The target is a helix-turn-helix type 11 domain-containing protein from Bacteroidota.

Target sequence: MDELKPLDIAHRFIRRLHCESTGTRGELARHLGITPAWVNTYKNKIEELYKVNIQYCRKRETYFVSEDDRKKLPPPYLE

Starting antibody Fv, numbered sequentially along each chain: VH: EVQLQQSGPELEKPGASVKISCMASGYTFTNYRMNWVKQSNGKSLEWIGNIYPANDFKRYNQKFKDKATLTVDKSSSTAYMQLKSLTSEDSAVYYCARFSELNFGGIDFGYWGQGTSVTVSS VL: DIVMTQSPATLSVTPGDRVSLSCRASQSDDIDVHWYQQKSHESPRLLIKYGETADIPSRFSGSGSGSDFTLSINSVEPEDVGVYYCQNDDSNSTTFGSGTKLEIK

The two are predicted to dock like this:
Amino acid sequence: MDELKPLDIAHRFIRRLHCESTGTRGELARHLGITPAWVNTYKNKIEELYKVNIQYCRKRETYFVSEDDRKKLPPPYLE
Amino acid sequence: EVQLQQSGPELEKPGASVKISCMASGYTFTNYRMNWVKQSNGKSLEWIGNIYPANDFKRYNQKFKDKATLTVDKSSSTAYMQLKSLTSEDSAVYYCARFSELNFGGIDFGYWGQGTSVTVSS
Amino acid sequence: DIVMTQSPATLSVTPGDRVSLSCRASQSDDIDVHWYQQKSHESPRLLIKYGETADIPSRFSGSGSGSDFTLSINSVEPEDVGVYYCQNDDSNSTTFGSGTKLEIK
């Protein structure tokens, strides 16, 4: 289970990206149970894995991807 | 030991193109993005972009999107940056750099090449 | 773009002095700041990153939050001569400060 923790964190990040409701970096960090610095690291890893550009909207206080890039992410899977 | 060995100095005419190389050793080349940084006038540092060698995923600073092209050759563990349509403003030292991310959070440039000087004659 | 403003531009000191180099971001909280040292004719070298200080002398320390960050050297040595840069890591881009040159009187 602990060997899969990084994968779980990445999937939870991706689910919030699909909803465009991650919050600020600090809020997302709290939700994911990691430091704010690690949010940057997971963002970079998700970008590499799925070839997407994750951006941050200051007005909406959320990370997001373009509509085209969203199609490259795994679906917001519940199982 | 991680090492980034860059190609030698370049002197070019306005309007020309130049291609700078960065040969990596001491780590698995495909596991880390390669970043490029411009240093103008021995002072100003600007991030240009990076490339992920495993799948050629590229990310550019918008300022450099139409100036720089990043590529890799996985078989030689070498990253390249091509600068096109050179002007005197492109005269600078260019560095390749790798993130130091291993067991820590954060994204920072932990390993740097020795730099490649590009001079564009006016 | 986020502008990183460093001060002072040049700092002249005597060995043994305690010094502080300032870096201010033009926008927003939740910015990590990393510090680099560049000696004459060398590449930049990472000194301080969030949560990590390996392979640097203990006399260097980083502090700060929000938009204001400080690199401290508690006892300057002659080998510390060089230019010091701060770097922020914004989700959309990465920017560097203009640098602080550290000199020995």

All structures and effects on binding described here are computed predictions, not laboratory measurements.

## Mutant 1: heavy-chain R59N

For heavy-chain R59N, the predicted binding verdict is strongly unfavorable, so the starting design remains the baseline. In CDR-H2, the arginine forms a salt bridge with target E47 and a hydrogen bond with target N53, despite lying near the positive target K43. The mutant has no reliable pose, plausibly because asparagine lacks the charge and reach for that bridge.

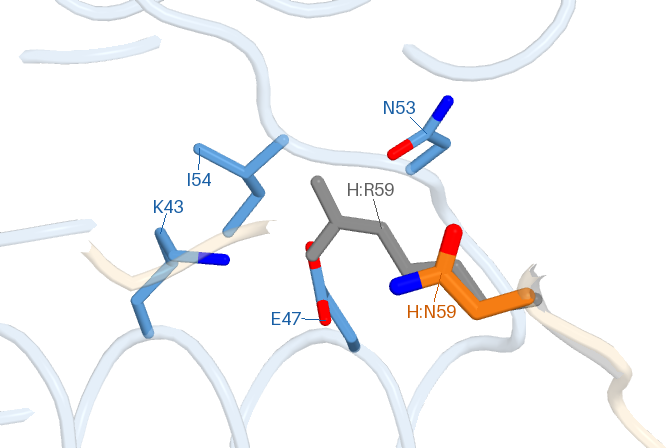
Heavy-chain R59N is overlaid on the baseline pose, with the old side chain gray, the new one orange and target K43, E47, N53 and I54 blue. Each close-up shows one of several predicted models, with close polar atoms joined by dashes; a bond that most other predictions lack is treated as absent in the text.

## Mutant 2: heavy-chain F104W

Against the target, heavy-chain F104W is predicted to perform far worse than the baseline. This CDR-H3 phenylalanine only grazes target W38 and T41, and with tryptophan the docking becomes uncertain. The larger ring may be hard to accommodate, but such slight contacts do not explain the loss.

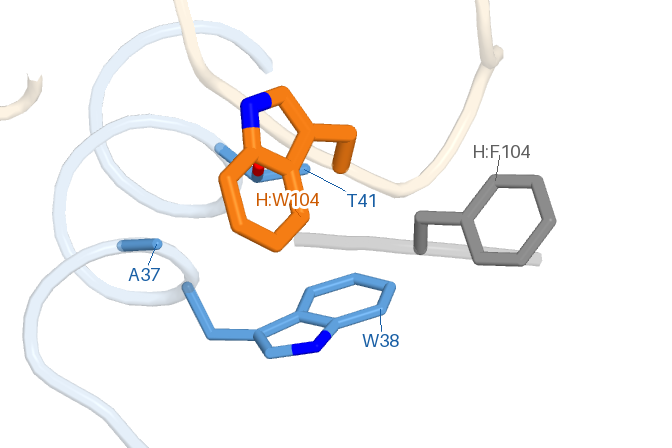
Heavy-chain F104W is overlaid on the baseline pose beside target A37, W38 and T41.

## Mutant 3: light-chain D90E

Given light-chain D90E, binding is expected to be greatly diminished. The CDR-L3 aspartate forms a salt bridge with target R58, whereas the mutant cannot be placed with confidence. Glutamate keeps the charge and adds a methylene group, suggesting that charge alone is not enough here.

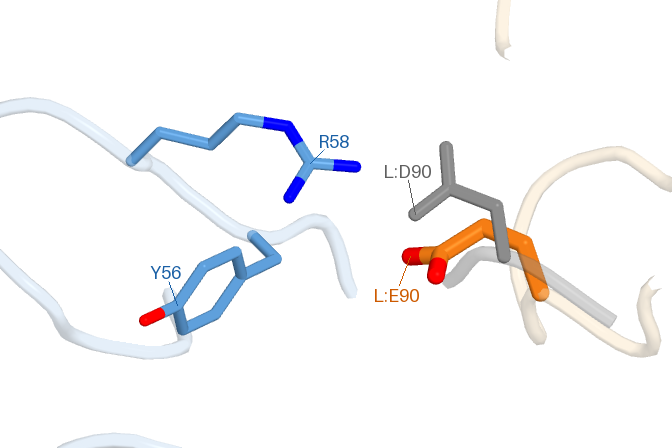
Light-chain D90E is superimposed on the baseline pose near target Y56 and R58.

## Mutant 4: CDR-H3 and CDR-L1

Heavy-chain G106I + I107V with light-chain S28M + D32S, when placed in the baseline, seems highly unfavorable to predicted binding. Beforehand, the heavy-chain G106 backbone hydrogen-bonds to target A37 and T41, and heavy-chain I107 rests against target N40 and N44. Light-chain S28 hydrogen-bonds to target R58, while light-chain D32 pairs with target R25 and touches target A37. No dependable complex emerges afterward. Losing glycine's flexibility or the polar contacts could be responsible, but the edits cannot be separated.

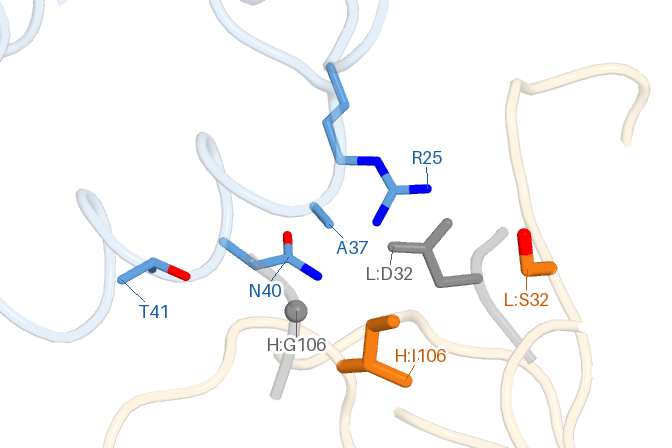
Light-chain D32S and heavy-chain G106I appear with target R25, A37, N40 and T41.

## Mutant 5: light-chain D32R

The light-chain D32R mutant is predicted to bind the target far worse. The edit replaces the CDR-L1 salt-bridge partner of target R25 with another positive charge, and adds bulk beside target A37. Repulsion is a reasonable inference, although the new pose is too uncertain to show it.

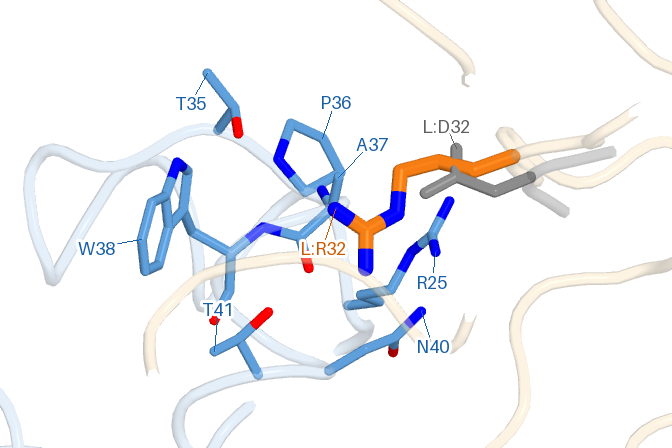
Light-chain D32R is overlaid on the baseline pose among target R25, T35, P36, A37, W38, N40 and T41.

## Mutant 6: light-chain D90L

For light-chain D90L, the computed verdict is strongly unfavorable. Leucine cannot make the aspartate's salt bridge to target R58, and no clear binding mode emerges. Since glutamate also fares badly, this baseline may need both the charge and the short reach of aspartate.

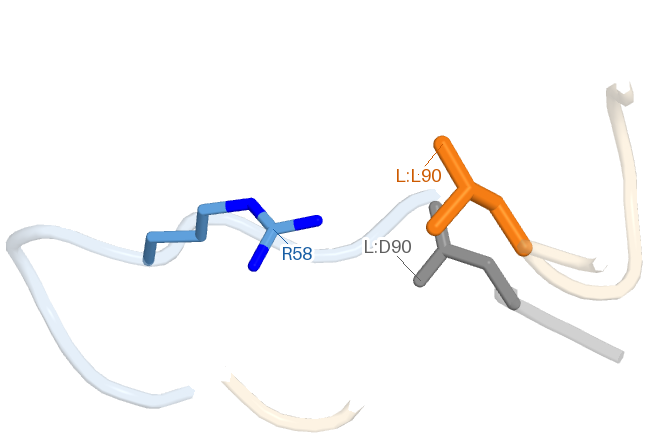
Light-chain D90L is shown with target R58.

## Mutant 7: light-chain N92I

Light-chain N92I performs better than the baseline in the prediction and is carried forward. The CDR-L3 asparagine hydrogen-bonds to the backbone of target Y56, whereas isoleucine nestles against target K43, Q55, Y56 and Y63. Their aromatic rings and aliphatic stretches probably suit a branched hydrocarbon.

Elsewhere, the backbones of heavy-chain F104 and G105 gain hydrogen bonds to target T41 and N44, respectively, and light-chain S91 shifts its packing from target K43 to N40. Heavy-chain I107 loses contact with target N40, and the light-chain D30 backbone loses its bond to target R25.

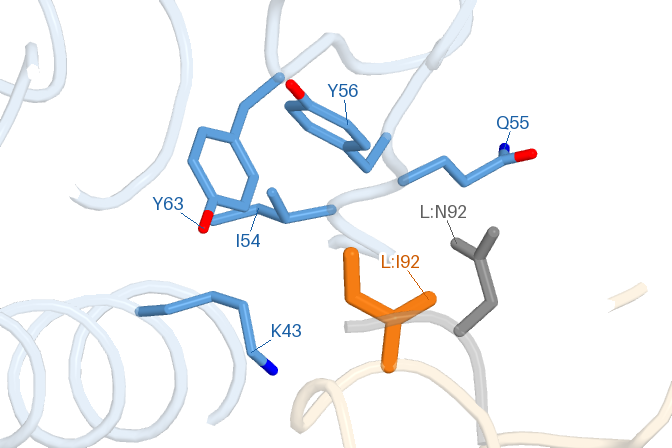
Light-chain N92I appears with target K43, I54, Q55, Y56 and Y63.

## Mutant 8: loops of both chains

Given heavy-chain R33K + G105E with light-chain Y50K + S91N, much weaker binding is expected. In CDR-H1, heavy-chain R33 forms salt bridges with target E47 and E48 and bonds to the target N44 backbone, but lysine scarcely reaches the glutamates. Light-chain Y50, without a steady contact in this baseline, becomes a positive charge near target R25.

Heavy-chain E105 trades glycine's backbone bond to target N44 for one to target N40 and touches target A37. Light-chain N91 keeps the serine's contacts and adds packing and a hydrogen bond with target K43. The electrostatic costs may outweigh these additions, though no edit is tested alone.

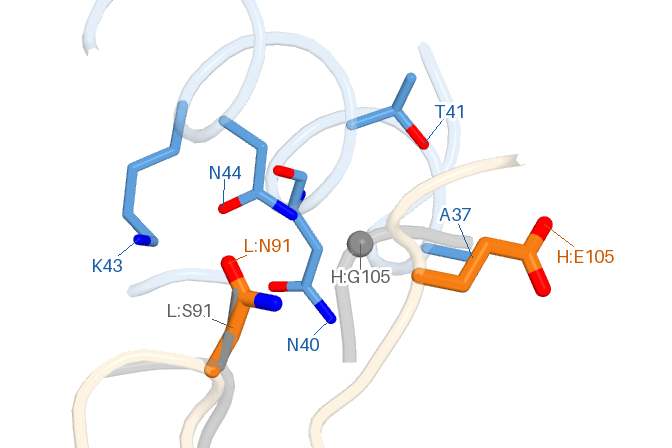
Light-chain S91N and heavy-chain G105E appear with target A37, N40, T41, K43 and N44.

## Mutant 9: CDR-H3 and light-chain aspartates

Heavy-chain F104V with light-chain D29E + D30V + D90E appears very unfavorable to modelled binding. In the baseline, heavy-chain F104 touches target A37 and bonds through its backbone to target T41. Light-chain D29 and D90 engage target R58, and light-chain D30 engages target R25. The mutant's placement is unresolved. Light-chain D90E is damaging alone in the starting design and may contribute again.

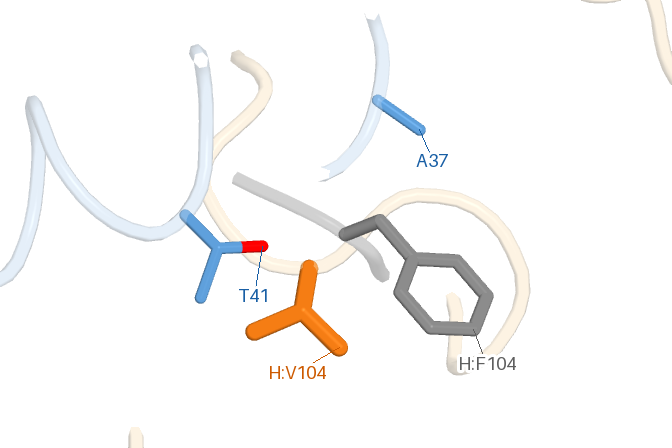
Heavy-chain F104V is shown with target A37 and T41.

## Mutant 10: heavy-chain R59F

The heavy-chain R59F mutant is computed to bind far worse. Arginine here pairs with target E47, lies against target N53 and hydrogen-bonds to the target I54 backbone. Phenylalanine offers bulk without charge or side-chain hydrogen bonding, which may be why no convincing pose results.

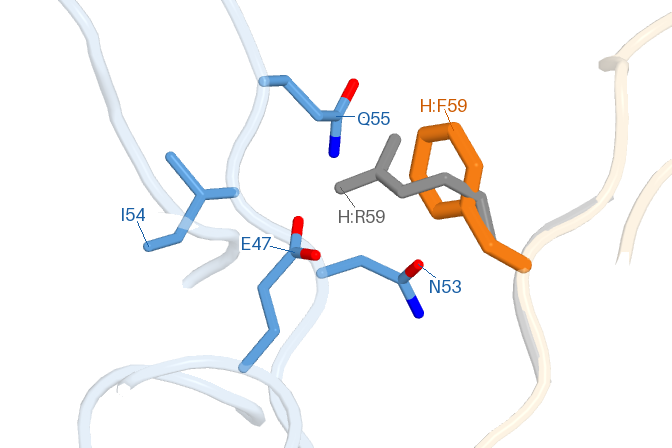
Heavy-chain R59F is overlaid on the baseline pose near target E47, N53, I54 and Q55.

## Mutant 11: light-chain Q27W

For light-chain Q27W, the predicted verdict is favorable, and the edit joins light-chain N92I in the baseline. The CDR-L1 glutamine's hydrogen bond to target R58 gives way to packing against the same residue. A broad, electron-rich indole is generally a good partner for arginine, which may account for the gain.

Heavy-chain F104 gains contact with target W38, the backbone bond to target T41 passes from heavy-chain F104 to G105, and light-chain D32 bonds to target N40. The salt bridge from light-chain D90 to target R58 disappears, so that bridge is not indispensable in every setting.

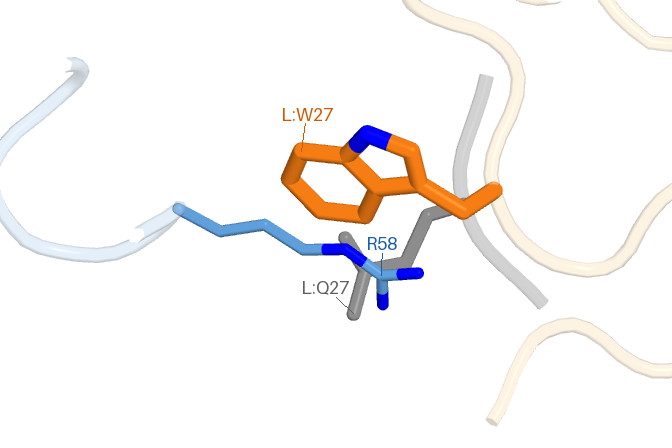
Light-chain Q27W is shown with target R58.

## Mutant 12: CDR-H2 and CDR-H3

Heavy-chain N55R + R59Y + F104M + G105H is predicted to perform far worse than the baseline. Beforehand, heavy-chain N55 hydrogen-bonds with target E48 and K51, and heavy-chain R59 engages target E47, N53 and I54. Heavy-chain F104 leans on target A37 and W38, while the heavy-chain G105 backbone bonds to target T41 and N44. The new contacts cannot be read reliably. Removing the arginine is a likely contributor, given the single edits there.

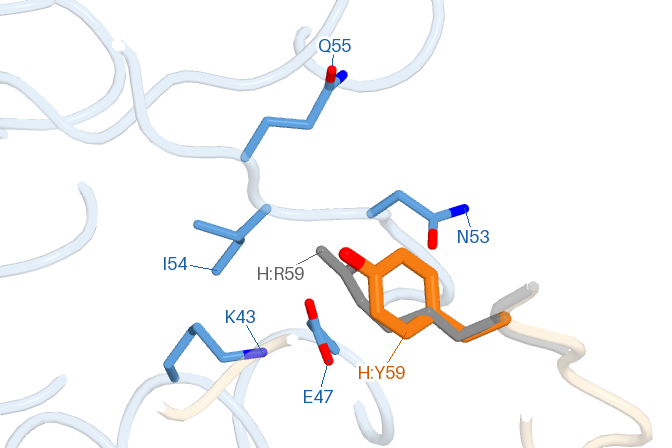
Heavy-chain R59Y is superimposed on the baseline pose with target K43, E47, N53, I54 and Q55.

## Mutant 13: CDR-H3, CDR-L1 and CDR-L2

Given heavy-chain S100P + F109D with light-chain I31W + A54S, improved binding is expected, and the whole set enters the baseline. Light-chain I31 only brushes target R25, whereas tryptophan packs against it, again putting an indole beside an arginine. The other edited positions make no steady target contact before or after. They might influence loop shape, so the tryptophan cannot take sole credit.

Heavy-chain F57 and R59 gain packing against target E48, and the former leaves target N53. Heavy-chain R59 also takes over the bond to the target N44 backbone from heavy-chain R33, which loses its salt bridge to target E47.

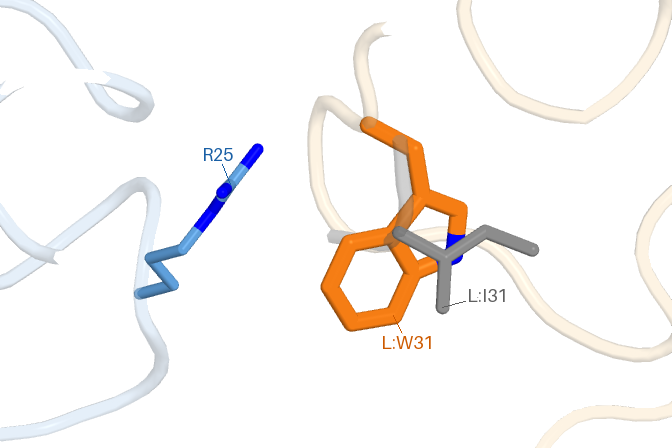
Light-chain I31W is shown with target R25.

## Mutant 14: heavy-chain R59I

Placed in the new baseline, heavy-chain R59I seems highly unfavorable to predicted binding. The arginine now bridges both target E47 and E48 and bonds to the target N44 backbone. Short, nonpolar isoleucine can supply none of these polar interactions, a likely reason the mutant finds no dependable orientation.

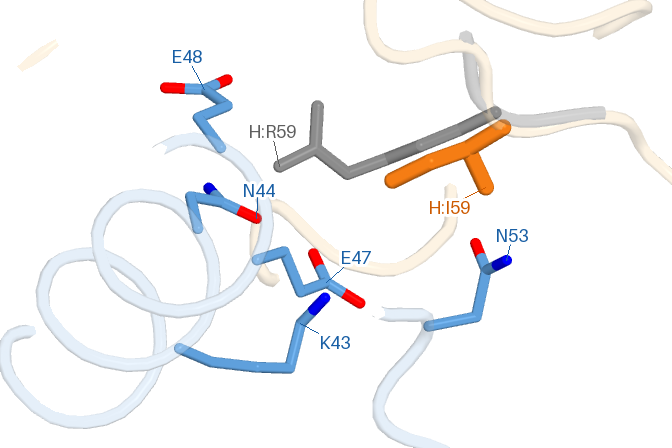
Heavy-chain R59I is overlaid on the baseline pose among target K43, N44, E47, E48 and N53.

## Mutant 15: heavy-chain N103L

The heavy-chain N103L mutant is predicted to bind about as well as the baseline and is not adopted. The CDR-H3 asparagine's hydrogen bond to target K45 is replaced by a glancing contact with target W38. That bond appears to contribute little, perhaps because water can satisfy the same groups.

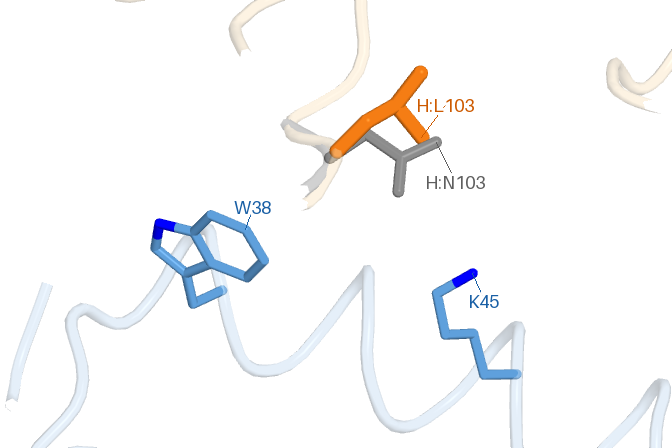
Heavy-chain N103L appears with target W38 and K45.

## Mutant 16: CDR-H1 and light-chain aspartates

For heavy-chain R33T with light-chain D29Y + D30L + D89L, the computed verdict is strongly unfavorable. In the baseline, heavy-chain R33 pairs with target E48. Light-chain D29 bonds to the backbone of target R25 and G26, light-chain D30 contacts target R25 and P36, and light-chain D89 makes a salt bridge to target R25 and hydrogen bonds to target N40. The mutant has no trustworthy pose, possibly because both chains lose complementary charges at once.

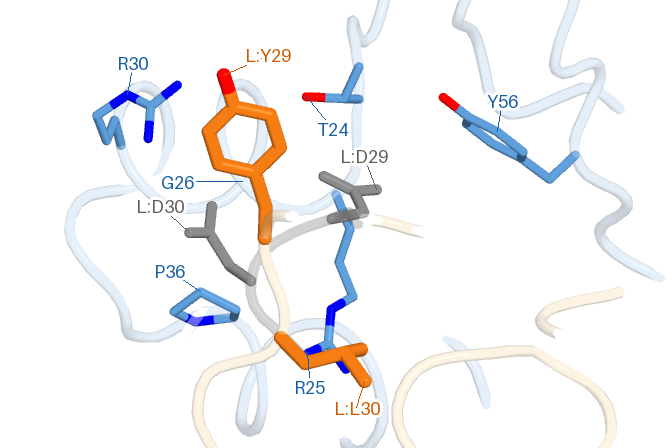
Light-chain D29Y + D30L is overlaid on the baseline pose near target T24, R25, G26, R30, P36 and Y56.

## Mutant 17: heavy-chain F104S

Against the target, heavy-chain F104S is modelled as performing far worse than the baseline. The phenylalanine now sits against target P6, W38, Y42 and K45, and with serine the docking is uncertain. A small polar group presumably cannot cover this largely hydrophobic patch. Tryptophan's poor result in the starting design suggests that shape matters as well as size.

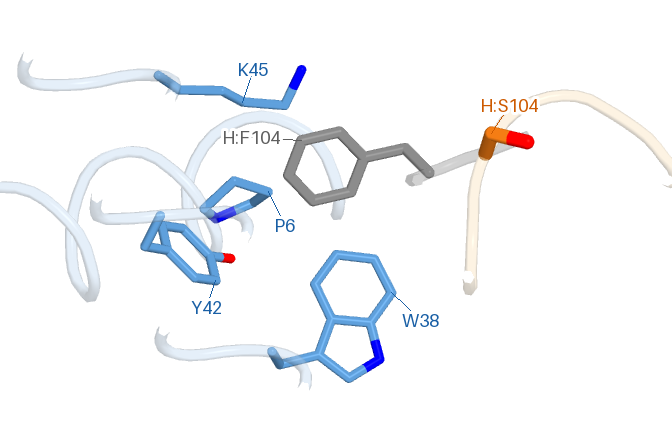
Heavy-chain F104S is superimposed on the baseline pose with target P6, W38, Y42 and K45.

## Mutant 18: heavy-chain R59H

Given heavy-chain R59H, binding is expected to be greatly diminished, and the baseline stands. Histidine hydrogen-bonds to target N53 but drops the arginine's contacts with target N44, E47 and E48. Heavy-chain R33 switches its salt bridge from target E48 to E47, loses packing and approaches the like-charged target K43. Shorter and mostly neutral, histidine seems unable to sustain the charge network.

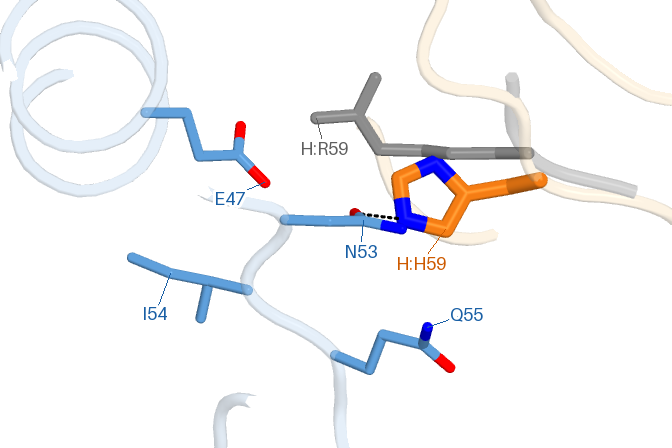
Heavy-chain R59H appears with target E47, N53, I54 and Q55, with the old binder overlaid on the new pose.

## What the target wants from a binder

The best design is mutant 13, which carries heavy-chain S100P + F109D and light-chain Q27W + I31W + A54S + N92I. It is predicted to bind far better than the starting design, with a confidently modelled interface.

Final design: VH: EVQLQQSGPELEKPGASVKISCMASGYTFTNYRMNWVKQSNGKSLEWIGNIYPANDFKRYNQKFKDKATLTVDKSSSTAYMQLKSLTSEDSAVYYCARFPELNFGGIDDGYWGQGTSVTVSS VL: DIVMTQSPATLSVTPGDRVSLSCRASWSDDWDVHWYQQKSHESPRLLIKYGETSDIPSRFSGSGSGSDFTLSINSVEPEDVGVYYCQNDDSISTTFGSGTKLEIK

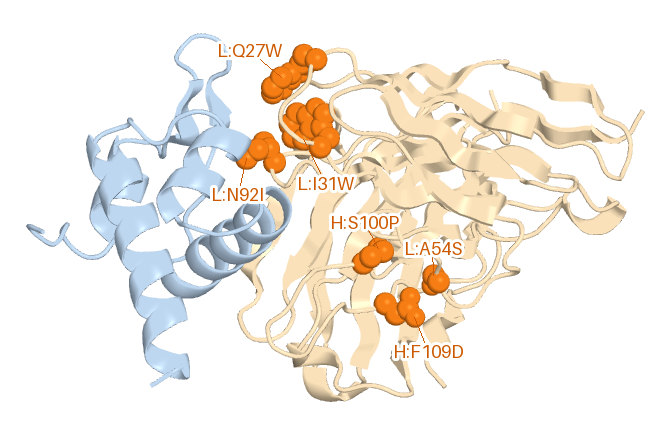
The final complex has the target in pale blue, the binder in pale orange and side chains that differ from the start as orange spheres.

The predictions favor long, positive side chains facing target E47 and E48, supplied by heavy-chain R33 and R59. The evidence is strongest at heavy-chain 59, where asparagine, phenylalanine, isoleucine and histidine each fare far worse. Heavy-chain Y52, N55 and F57 add contacts around this acidic patch, while heavy-chain L102 and F104 provide hydrophobic cover around target W38.

On the light chain, the predictions favor isoleucine at 92 against target Y56 and Y63, and tryptophan at 27 against target R58. Target R25 is met by light-chain W31, D29, D30 and D89, although support for these comes only from combined edits. Light-chain S91 adds hydrogen bonds to target N40 and K43.

The predictions discourage placing positive charge near target R25, removing the arginines opposite the target's glutamates, and making heavy-chain F104 larger or small and polar. Light-chain D32 and D90 are best kept, judging from the starting design, where even the conservative light-chain D90E is costly. Exchanging a lone hydrogen bond pays in these predictions where substantial packing replaces it, and is neutral at heavy-chain 103, where only a glancing contact does.